Building a nanobody against an immunity protein 35 domain

Let us begin with a tyrosine. It sat in a helix of our target, an immunity protein 35 domain-containing protein from Pseudonocardiaceae, with an aspartate on either side of it in the sequence. Our binder was a nanobody, and a script chose the swaps. Every structure and binding outcome here came from computation, and none was measured.

The target sequence was: MELADARTIAQGMLAEIDSPDEPLTLVPAEQVVDIGWAWVFAYTTVRWSTGAADAAPPPGGGPIVVVKDLGRAWMMLGSRDYDEQLAEFAARYGYS

The starting nanobody was: EVQLVESGGGLVQPGGSLRLSCAASGRTFGLYYVGWFRQAPGKGRELVASIDNLGDRTYYPDSVEGRFTISRDNAKRMVYLQMNSLRAEDTAVYYCAAIRLGSRSGTPDYWGQGTQVTVSS

A model of the two together, with the target as the first chain:
């Protein structure tokens, strides 16, 4: 799939945790991380991304992963190492 | 996994400048904040600059604000620390470190090996 399609999936997932009190946004397309078999979408609050002086730090949740071939998507846990989480998924499903 | 290698340390006179570089590897580098830490002999590591994953926001403690500037170039996977107006108390081993975006403690996940900065006449 194309990056734009994957970004649409990631946006849909972000909307599930979004809040009118603290709107969220994905990082710009040029800052999306490409790990070969997936794109990884970091996100932040709109207030933080625009430099608001009283903005809360970005949420503690982890980035959204979208697998390139089937569009399977999930949020990583912020409490665990990202490379470890990606390696576990890759080993389970045969990515490299 | 992310690997970090510092360079650019050396001997400099008080009032001088140095630019430290941190070369990063690993496909996930863009998911990390980066901090520069320093450790003088007999002391713990202290944060002297940090930059978010996009390069949009930076932090400096009072001891270096106005003298040190952190920047990053994600396309080259490089992070820099420009150090100006150096003083003897800036003498330390300087480390670059990567902190995952979701970290609540701010404890780095990855550290470089360090580069020595010595400020002496």
């Amino acid at each position: 799939m194309e990056l734009a399609d994957a970004r649409t999936i990631a946006q849909g997932m972000l909307a599930e945790i979004d809040s009118p009190d603290e709107p969220l946004t994905l990082v710009p397309a040029e800052q999306v991380v490409d790990i070969g078999w997936a794109w990884v979408f970091a996100y932040t609050t709109v207030r933080w991304s625009t430099g608001a002086a009283d903005a809360a730090p970005p949420p503690g949740g982890g980035p959204i992963v979208v697998v390139k071939d089937l569009g399977r998507a999930w949020m990583m846990l912020g409490s665990r190492d990202y490379d470890e989480q990606l390696a576990e998924f890759a080993a389970r499903y045969g990515y490299s | 996994e992310v690997q970090l290698v510092e360079s650019g340390g050396g001997l400099v006179q008080p009032g001088g400048s140095l630019r430290l570089s941190c070369a990063a590897s690993g496909r996930t580098f863009g998911l990390y904040y980066v901090g520069w830490f320093r450790q003088a002999p007999g002391k713990g590591r202290e944060l002297v600059a940090s930059i978010d994953n996009l390069g949009d926001r930076t932090y400096y403690p009072d001891s270096v604000e106005g003298r040190f500037t952190i920047s990053r170039d994600n396309a080259k996977r490089m992070v820099y620390l420009q150090m100006n107006s150096l003083r003897a108390e800036d003498t330390a081993v300087y480390y670059c470190a990567a902190i995952r975006l979701g970290s609540r403690s701010g404890t780095p996940d990855y550290w470089g090996q360090g580069t020595q900065v010595t400020v002496s006449s």

Numbering ran sequentially along each chain, without an antibody numbering scheme. That tyrosine was the target's Y82, flanked by D81 and D83, and the nanobody's CDR1 and CDR3 loops met around it, while CDR2 reached toward the target's Q31 and W48. Each candidate was made from the best design up to that point, the working design, and compared with it.

1. We started with L101→M in CDR3, where the leucine only grazed the target's A42, P59 and Y82. Compared with the working design, the swap produced about equivalent predicted binding and was not kept. Methionine settled against the target's Y82, while the binder's R57 lost a hydrogen bond to the backbone of target G51. One greasy side chain apparently served about as well as the other.

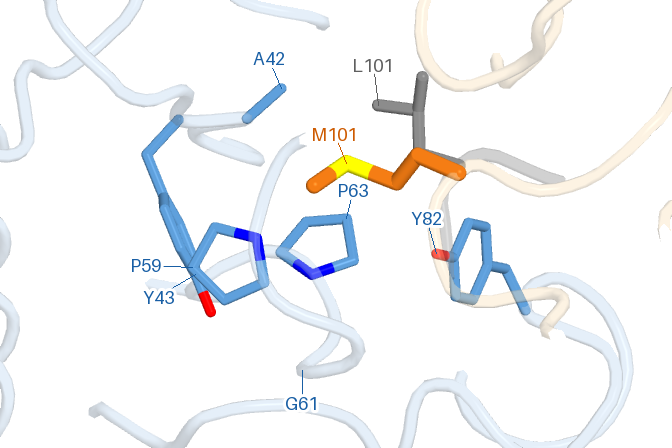
L101→M near target A42, P59 and Y82, with the old side chain gray, the new one orange and the target's residues blue. Only one of the repeated predictions is pictured each time, with dashes for its possible hydrogen bonds; the text goes by what most predictions agree on, which may be fewer bonds.

2. Next came G30→L and L31→M in CDR1. The glycine brushed the target's V33, and the leucine nestled among its V33, V40, P63 and Y82. With this pair, the target was predicted to be held far more weakly, and we set it aside. No reliable bound structure emerged. Added bulk at 30 or a different shape at 31 could have spoiled a close hydrophobic fit, but we could not tell which.

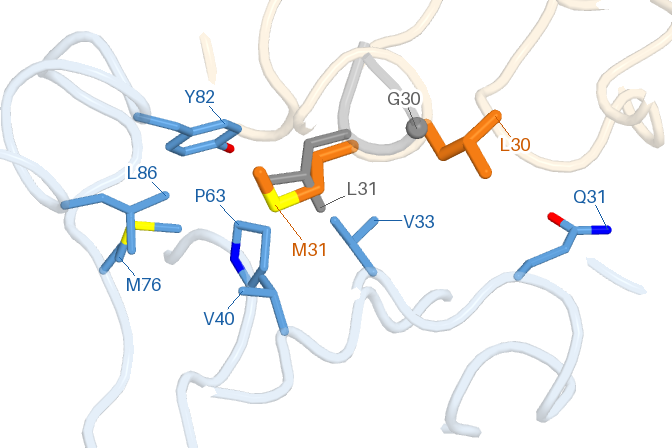
G30→L and L31→M near target V33, V40, P63 and Y82.

3. D56→N changed a CDR2 aspartate that had no lasting contact with the target. Under this swap, predicted affinity moved upward, and the candidate became the working design. The asparagine had no lasting contact either, and the binder's R57 lost its bond to the backbone of target G51, so the contacts did not explain the gain. Shedding a negative charge may have suited this acidic target.

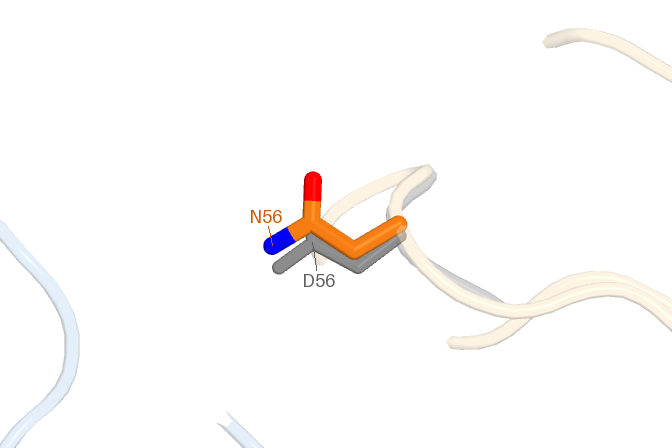
D56→N, with no target residue close enough to be drawn.

4. R27→M replaced a CDR1 arginine that lay against the target's I35 and hydrogen-bonded to its backbone. The change seemed to hurt predicted binding badly and was dropped. The model could not place this candidate with confidence. Methionine offers a long, flexible chain but cannot donate a side-chain hydrogen bond, so the arginine's polar tip was probably what it lacked.

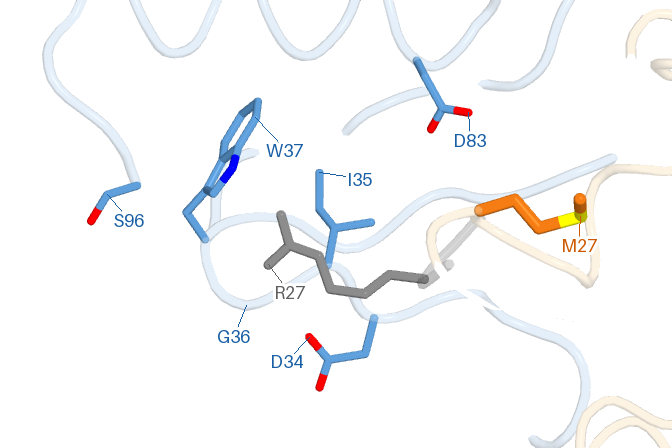
R27→M, with the variant laid onto the earlier design's pose, near target D34, I35, G36 and W37.

5. This candidate combined L31→I, D52→E, L54→Y and G102→F. L31 occupied the hydrophobic patch beside the target's Y82, and D52 hydrogen-bonded to target W48. L54 rested on the target's V27, P28 and Q31, while the backbone of G102 bonded to target Y82. Together the swaps produced far looser predicted binding, and none was kept. There was no trustworthy complex to inspect, and with all three loops altered, no single swap could be blamed.

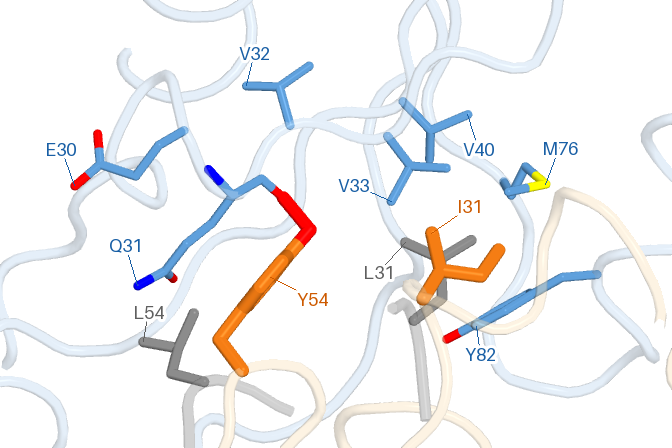
L31→I and L54→Y near target Q31, V33, V40 and Y82.

6. Here R27→M was paired with L54→T, changing the arginine at the target's I35 and the leucine on its V27, P28 and Q31. With these adopted, the predicted hold on the target was far weaker, so the working design stayed. The binding arrangement was again uncertain. Since R27→M alone had been so costly, we learned little about threonine at 54.

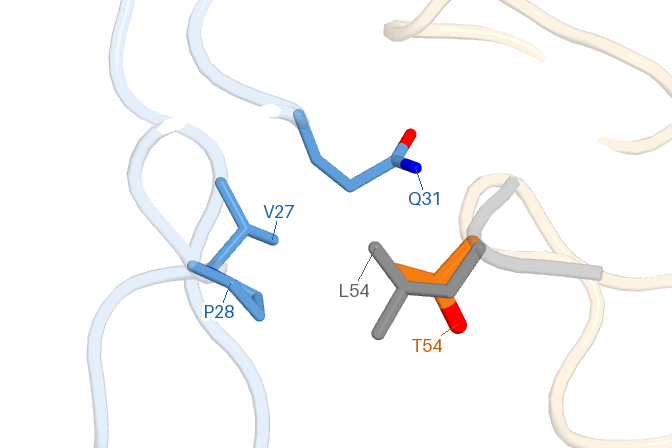
L54→T near target V27, P28 and Q31.

7. We then tried Y32→H, D52→E, R100→P and Y110→L. Y32 skimmed the target's D81, Y82 and D83, and D52 bonded to its W48. R100 lay along target R80 and Y82 and bonded to the backbone of target G78 and S79, while Y110 bonded to target D81 and D83. Under these swaps, computed affinity moved sharply downward, and we discarded them. No convincing complex formed in the model. Proline and leucine cannot make those side-chain hydrogen bonds, a plausible cause, though no swap was isolated.

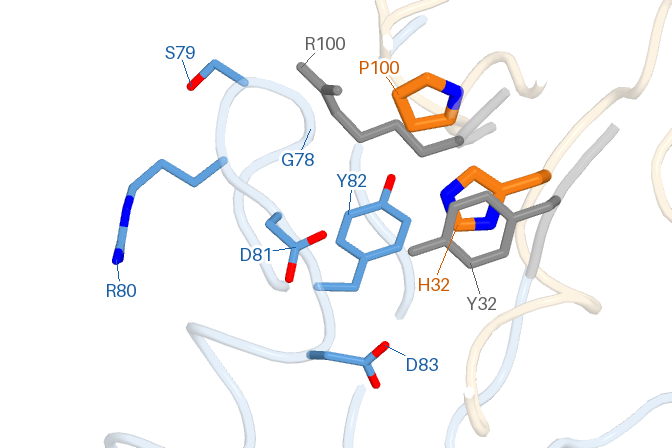
R100→P and Y32→H near target G78, S79, R80, D81, Y82 and D83.

8. G102→Y put a ring on a CDR3 position that had engaged the target's Y82 through its backbone alone. The change seemed to help predicted binding, and it joined the working design. The tyrosine lay against the target's Y43, P58, G61, G62 and P63 and hydrogen-bonded to the backbone of Y43. Glycines leave backbone exposed and prolines offer nonpolar faces, so this loop likely made a good seat for an aromatic ring.

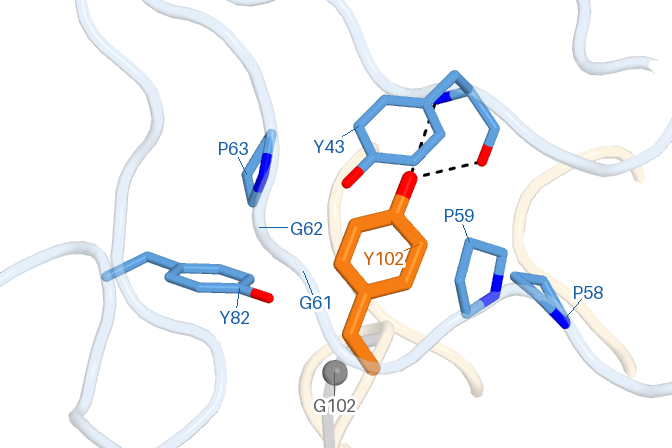
G102→Y near target Y43, P58, G61, G62, P63 and Y82.

9. R27→M returned on the updated design, where the arginine still touched and bonded to the target's I35. It produced much looser predicted binding and was rejected. This time we had a structure to read: the methionine had left target I35 and merely brushed D83. The binder's T28 shifted onto target V33, its L31 lost that contact, and its Y110 lost a bond to target D83. The arginine thus appeared to hold CDR1 in position.

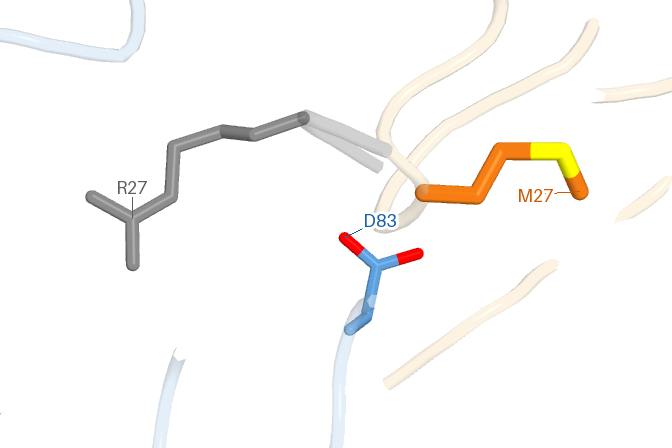
R27→M, with the old binder laid onto the new pose, near target D83.

10. Y32→L replaced the CDR1 tyrosine that lightly touched the target's D81, Y82 and D83. With leucine, the target was expected to be held about equally tightly, and we kept the tyrosine. The leucine found no steady partner. The binder's V2 and R27 gained backbone bonds to target D81 and D83 respectively, while its N74 and Y110 lost bonds to target Q31 and D83. Those shifts may have roughly cancelled.

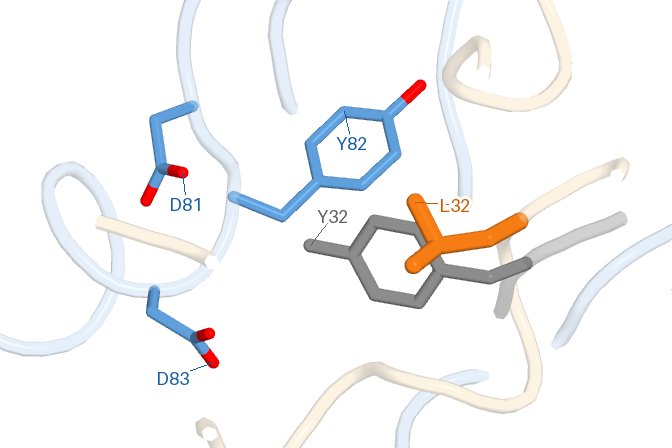
Y32→L near target D81, Y82 and D83.

11. T28→V and L31→V came together in CDR1. The threonine touched and hydrogen-bonded to the target's D83, and the leucine sat among its V33, V40, P63 and Y82. Under the pair, predicted affinity fell steeply, and neither was carried forward. The model gave no dependable placement. Valine lacks threonine's hydroxyl and leucine's reach, so either loss could have mattered.

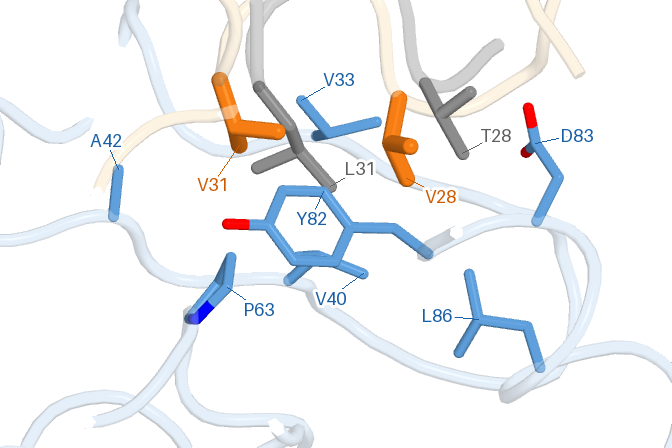
T28→V and L31→V near target V33, V40, P63, Y82 and D83.

12. Y102→F removed the hydroxyl from the ring that lay on the target's glycine and proline loop and bonded to its Y43 backbone. The change seemed to do next to nothing to predicted binding, and tyrosine stayed. Phenylalanine lost the hydrogen bond but kept the same packing partners, and the binder's R100 gained contact with target G78. We inferred that the ring supplied most of the benefit.

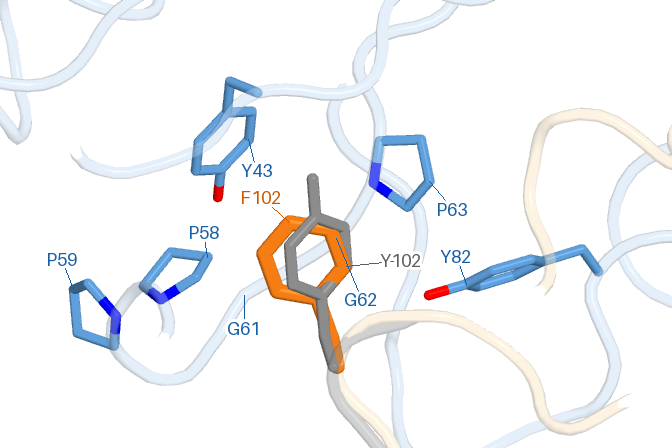
Y102→F near target Y43, P58, G61, G62 and P63.

13. Y110→R changed the CDR3 tyrosine that hydrogen-bonded to the target's D81 and D83. Against the working design, it produced roughly equivalent predicted binding and was not adopted. Arginine formed salt bridges with both aspartates, and the binder's Y32 gained a bond to target D81. Charged groups must give up water to pair, which may be why the salt bridges brought no net advantage.

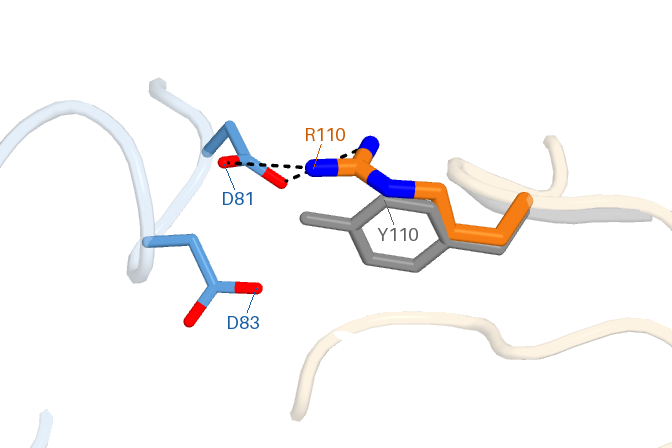
Y110→R near target D81 and D83.

14. Y33→N in CDR1 and R57→N in CDR2 both concerned the target's W48. The tyrosine leaned on it, and the arginine touched target W48 and G51 and bonded to the backbone of W48 and A52. With both swaps, the target was predicted to be held more tightly, giving us a new working design. N33 made no steady contact, but N57 kept the arginine's contacts with target W48 and G51. The binder's N56 now bonded to the backbone of target S49, and its Y102 and R104 reached target P57 and P59 respectively. Smaller side chains may have let the loops settle, though neither swap could be credited alone.

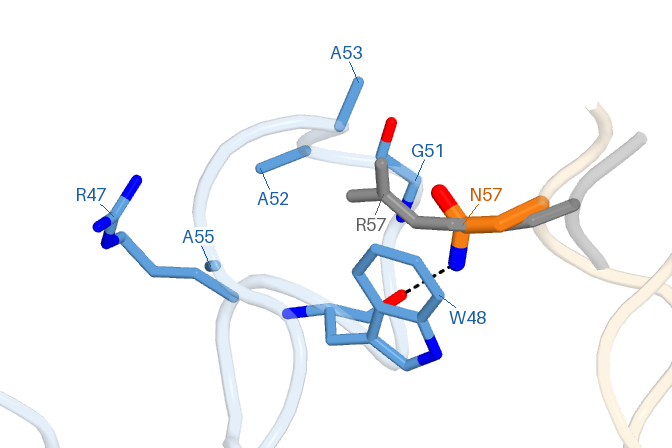
R57→N near target W48, G51 and A52.

15. The next candidate carried R27→N, N57→L, Y102→E and D109→E. R27 bonded to the target's I35, N57 to its W48, and Y102 to its Y43 while covering the neighboring loop; D109 sat near the like charge of target D81. Under this set, modelled affinity moved far downward, and we left it behind. No credible bound structure was obtained. Losing the arginine or the ring could each have contributed, but the effects were inseparable.

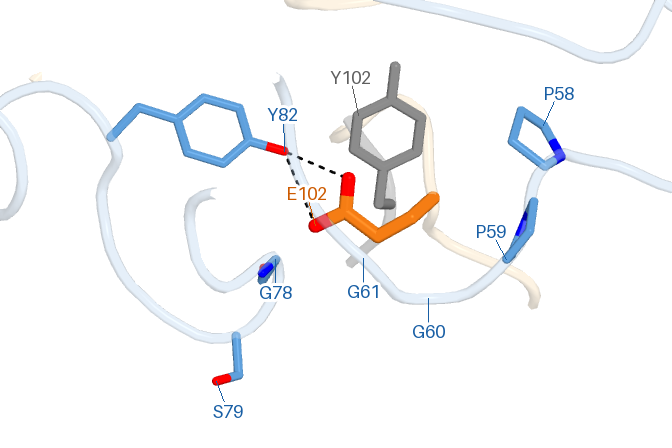
Y102→E near target P58, P59, G60, G61 and Y82.

16. We then combined Y32→L, L54→I, N56→G and Y102→F. By now Y32 bonded to the target's D83, L54 touched its V27 and Q31, N56 bonded to its S49 backbone, and Y102 remained seated beside its Y43. The combination seemed to hurt predicted binding greatly and was not kept. L32 and G56 had no steady contacts, I54 touched only target Q31, and F102 stayed on the loop without the hydrogen bond. The binder's D52 and N57 also lost their bonds to target W48. Since the swaps at 32 and 102 had each been neutral earlier, a loosened CDR2 was a reasonable suspect, though unproven.

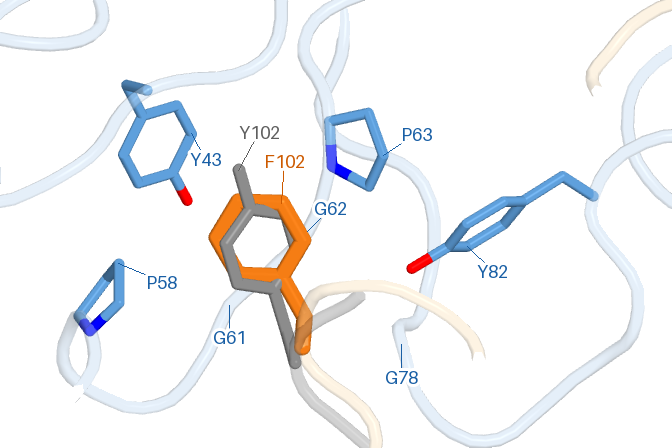
Y102→F near target Y43, P58, G61, G62 and P63.

17. L54→I appeared again, with I99→T, R100→K and S103→T in CDR3. L54 touched the target's V27 and Q31, I99 had no steady partner, and S103 grazed target P59 and G78. R100 bonded to the target backbone from G78 to R80 and lay against Y82. The set produced tighter predicted binding and became the working design. I54 kept both of leucine's partners, K100 retained target G78 and Y82, T99 stayed out of contact, and T103 brushed target P59. The binder's Y32 now leaned on target Y82, its Y102 and E1 gained backbone bonds to target G60 and D81 respectively, and its D109 no longer crowded D81. Its Y110 lost the bond to target D83. The gain plausibly reflected a resettled CDR3, with no one swap singled out.

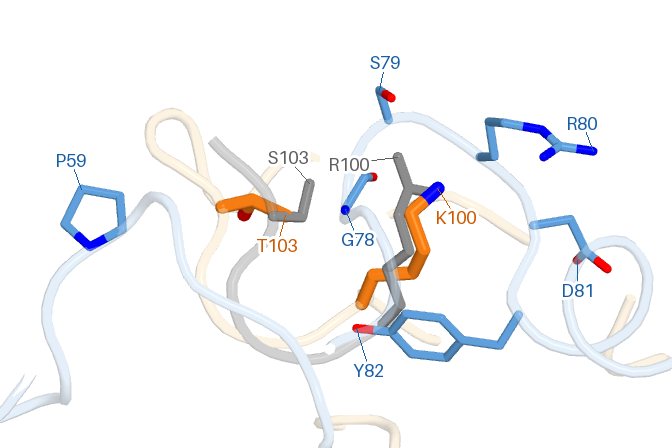
R100→K and S103→T near target P59, G78, R80 and Y82.

18. Y102→H changed the ring that covered the target's Y43, P57, G61, G62 and P63, at a position bonded to the backbone of target Y43 and G60. With histidine, the target was predicted to be held far more weakly, so tyrosine remained. Histidine kept most of the packing but lost target P57 and those bonds, and the binder's E1 and K100 lost their bonds to target D81 and G78. Because phenylalanine had managed without the bond to Y43, histidine's smaller, more polar ring was the likelier problem.

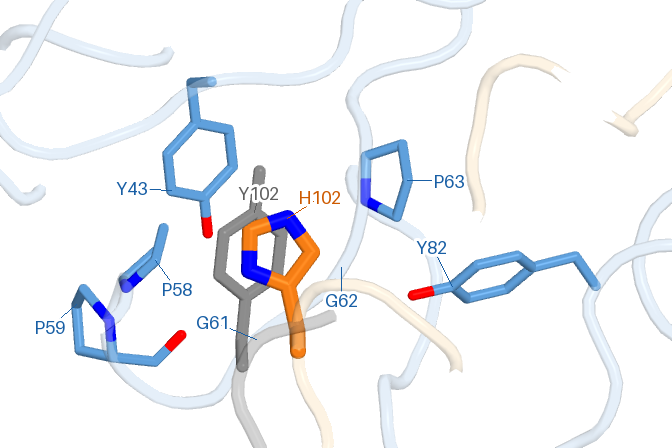
Y102→H near target Y43, G61, G62 and P63.

The best design overall was candidate 17, carrying Y33→N, L54→I, D56→N, R57→N, I99→T, R100→K, G102→Y and S103→T. It was predicted to bind far better than the start, with a confidently modelled interface.

Its sequence was: EVQLVESGGGLVQPGGSLRLSCAASGRTFGLYNVGWFRQAPGKGRELVASIDNIGNNTYYPDSVEGRFTISRDNAKRMVYLQMNSLRAEDTAVYYCAATKLYTRSGTPDYWGQGTQVTVSS

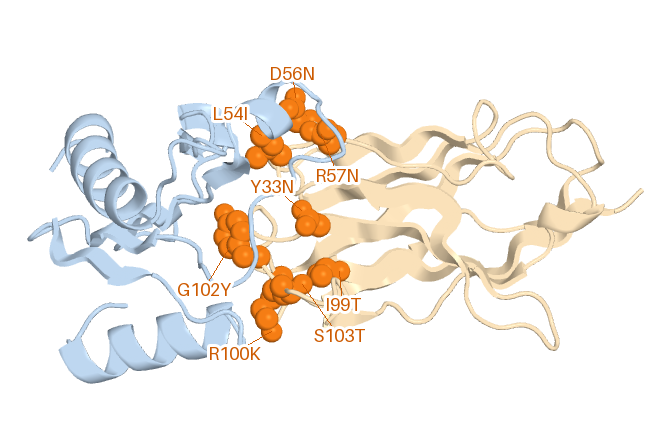
The whole final complex, with the target pale blue, the binder pale orange and the side chains that differ from the start as orange spheres.

So what did this target want? Most clearly, the predictions favored arginine at binder position 27, bonding to the backbone of target I35, and a large aromatic ring at 102, tyrosine or phenylalanine, seated on target Y43 and the glycine and proline loop. On evidence from combined swaps only, they favored keeping leucine at 31 in the hydrophobic patch and threonine at 28 against target D83.

Around the target's W48, they favored small polar side chains, with aspartate at binder position 52 and asparagine at 56 and 57. Leucine or isoleucine at 54 suited target V27 and Q31, and lysine or arginine at 100 suited target G78 and Y82. Binder positions 32, 101 and 110 each tolerated a substitute without a predicted gain. The things to avoid were methionine at 27, histidine at 102, and swapping several well-seated residues at once.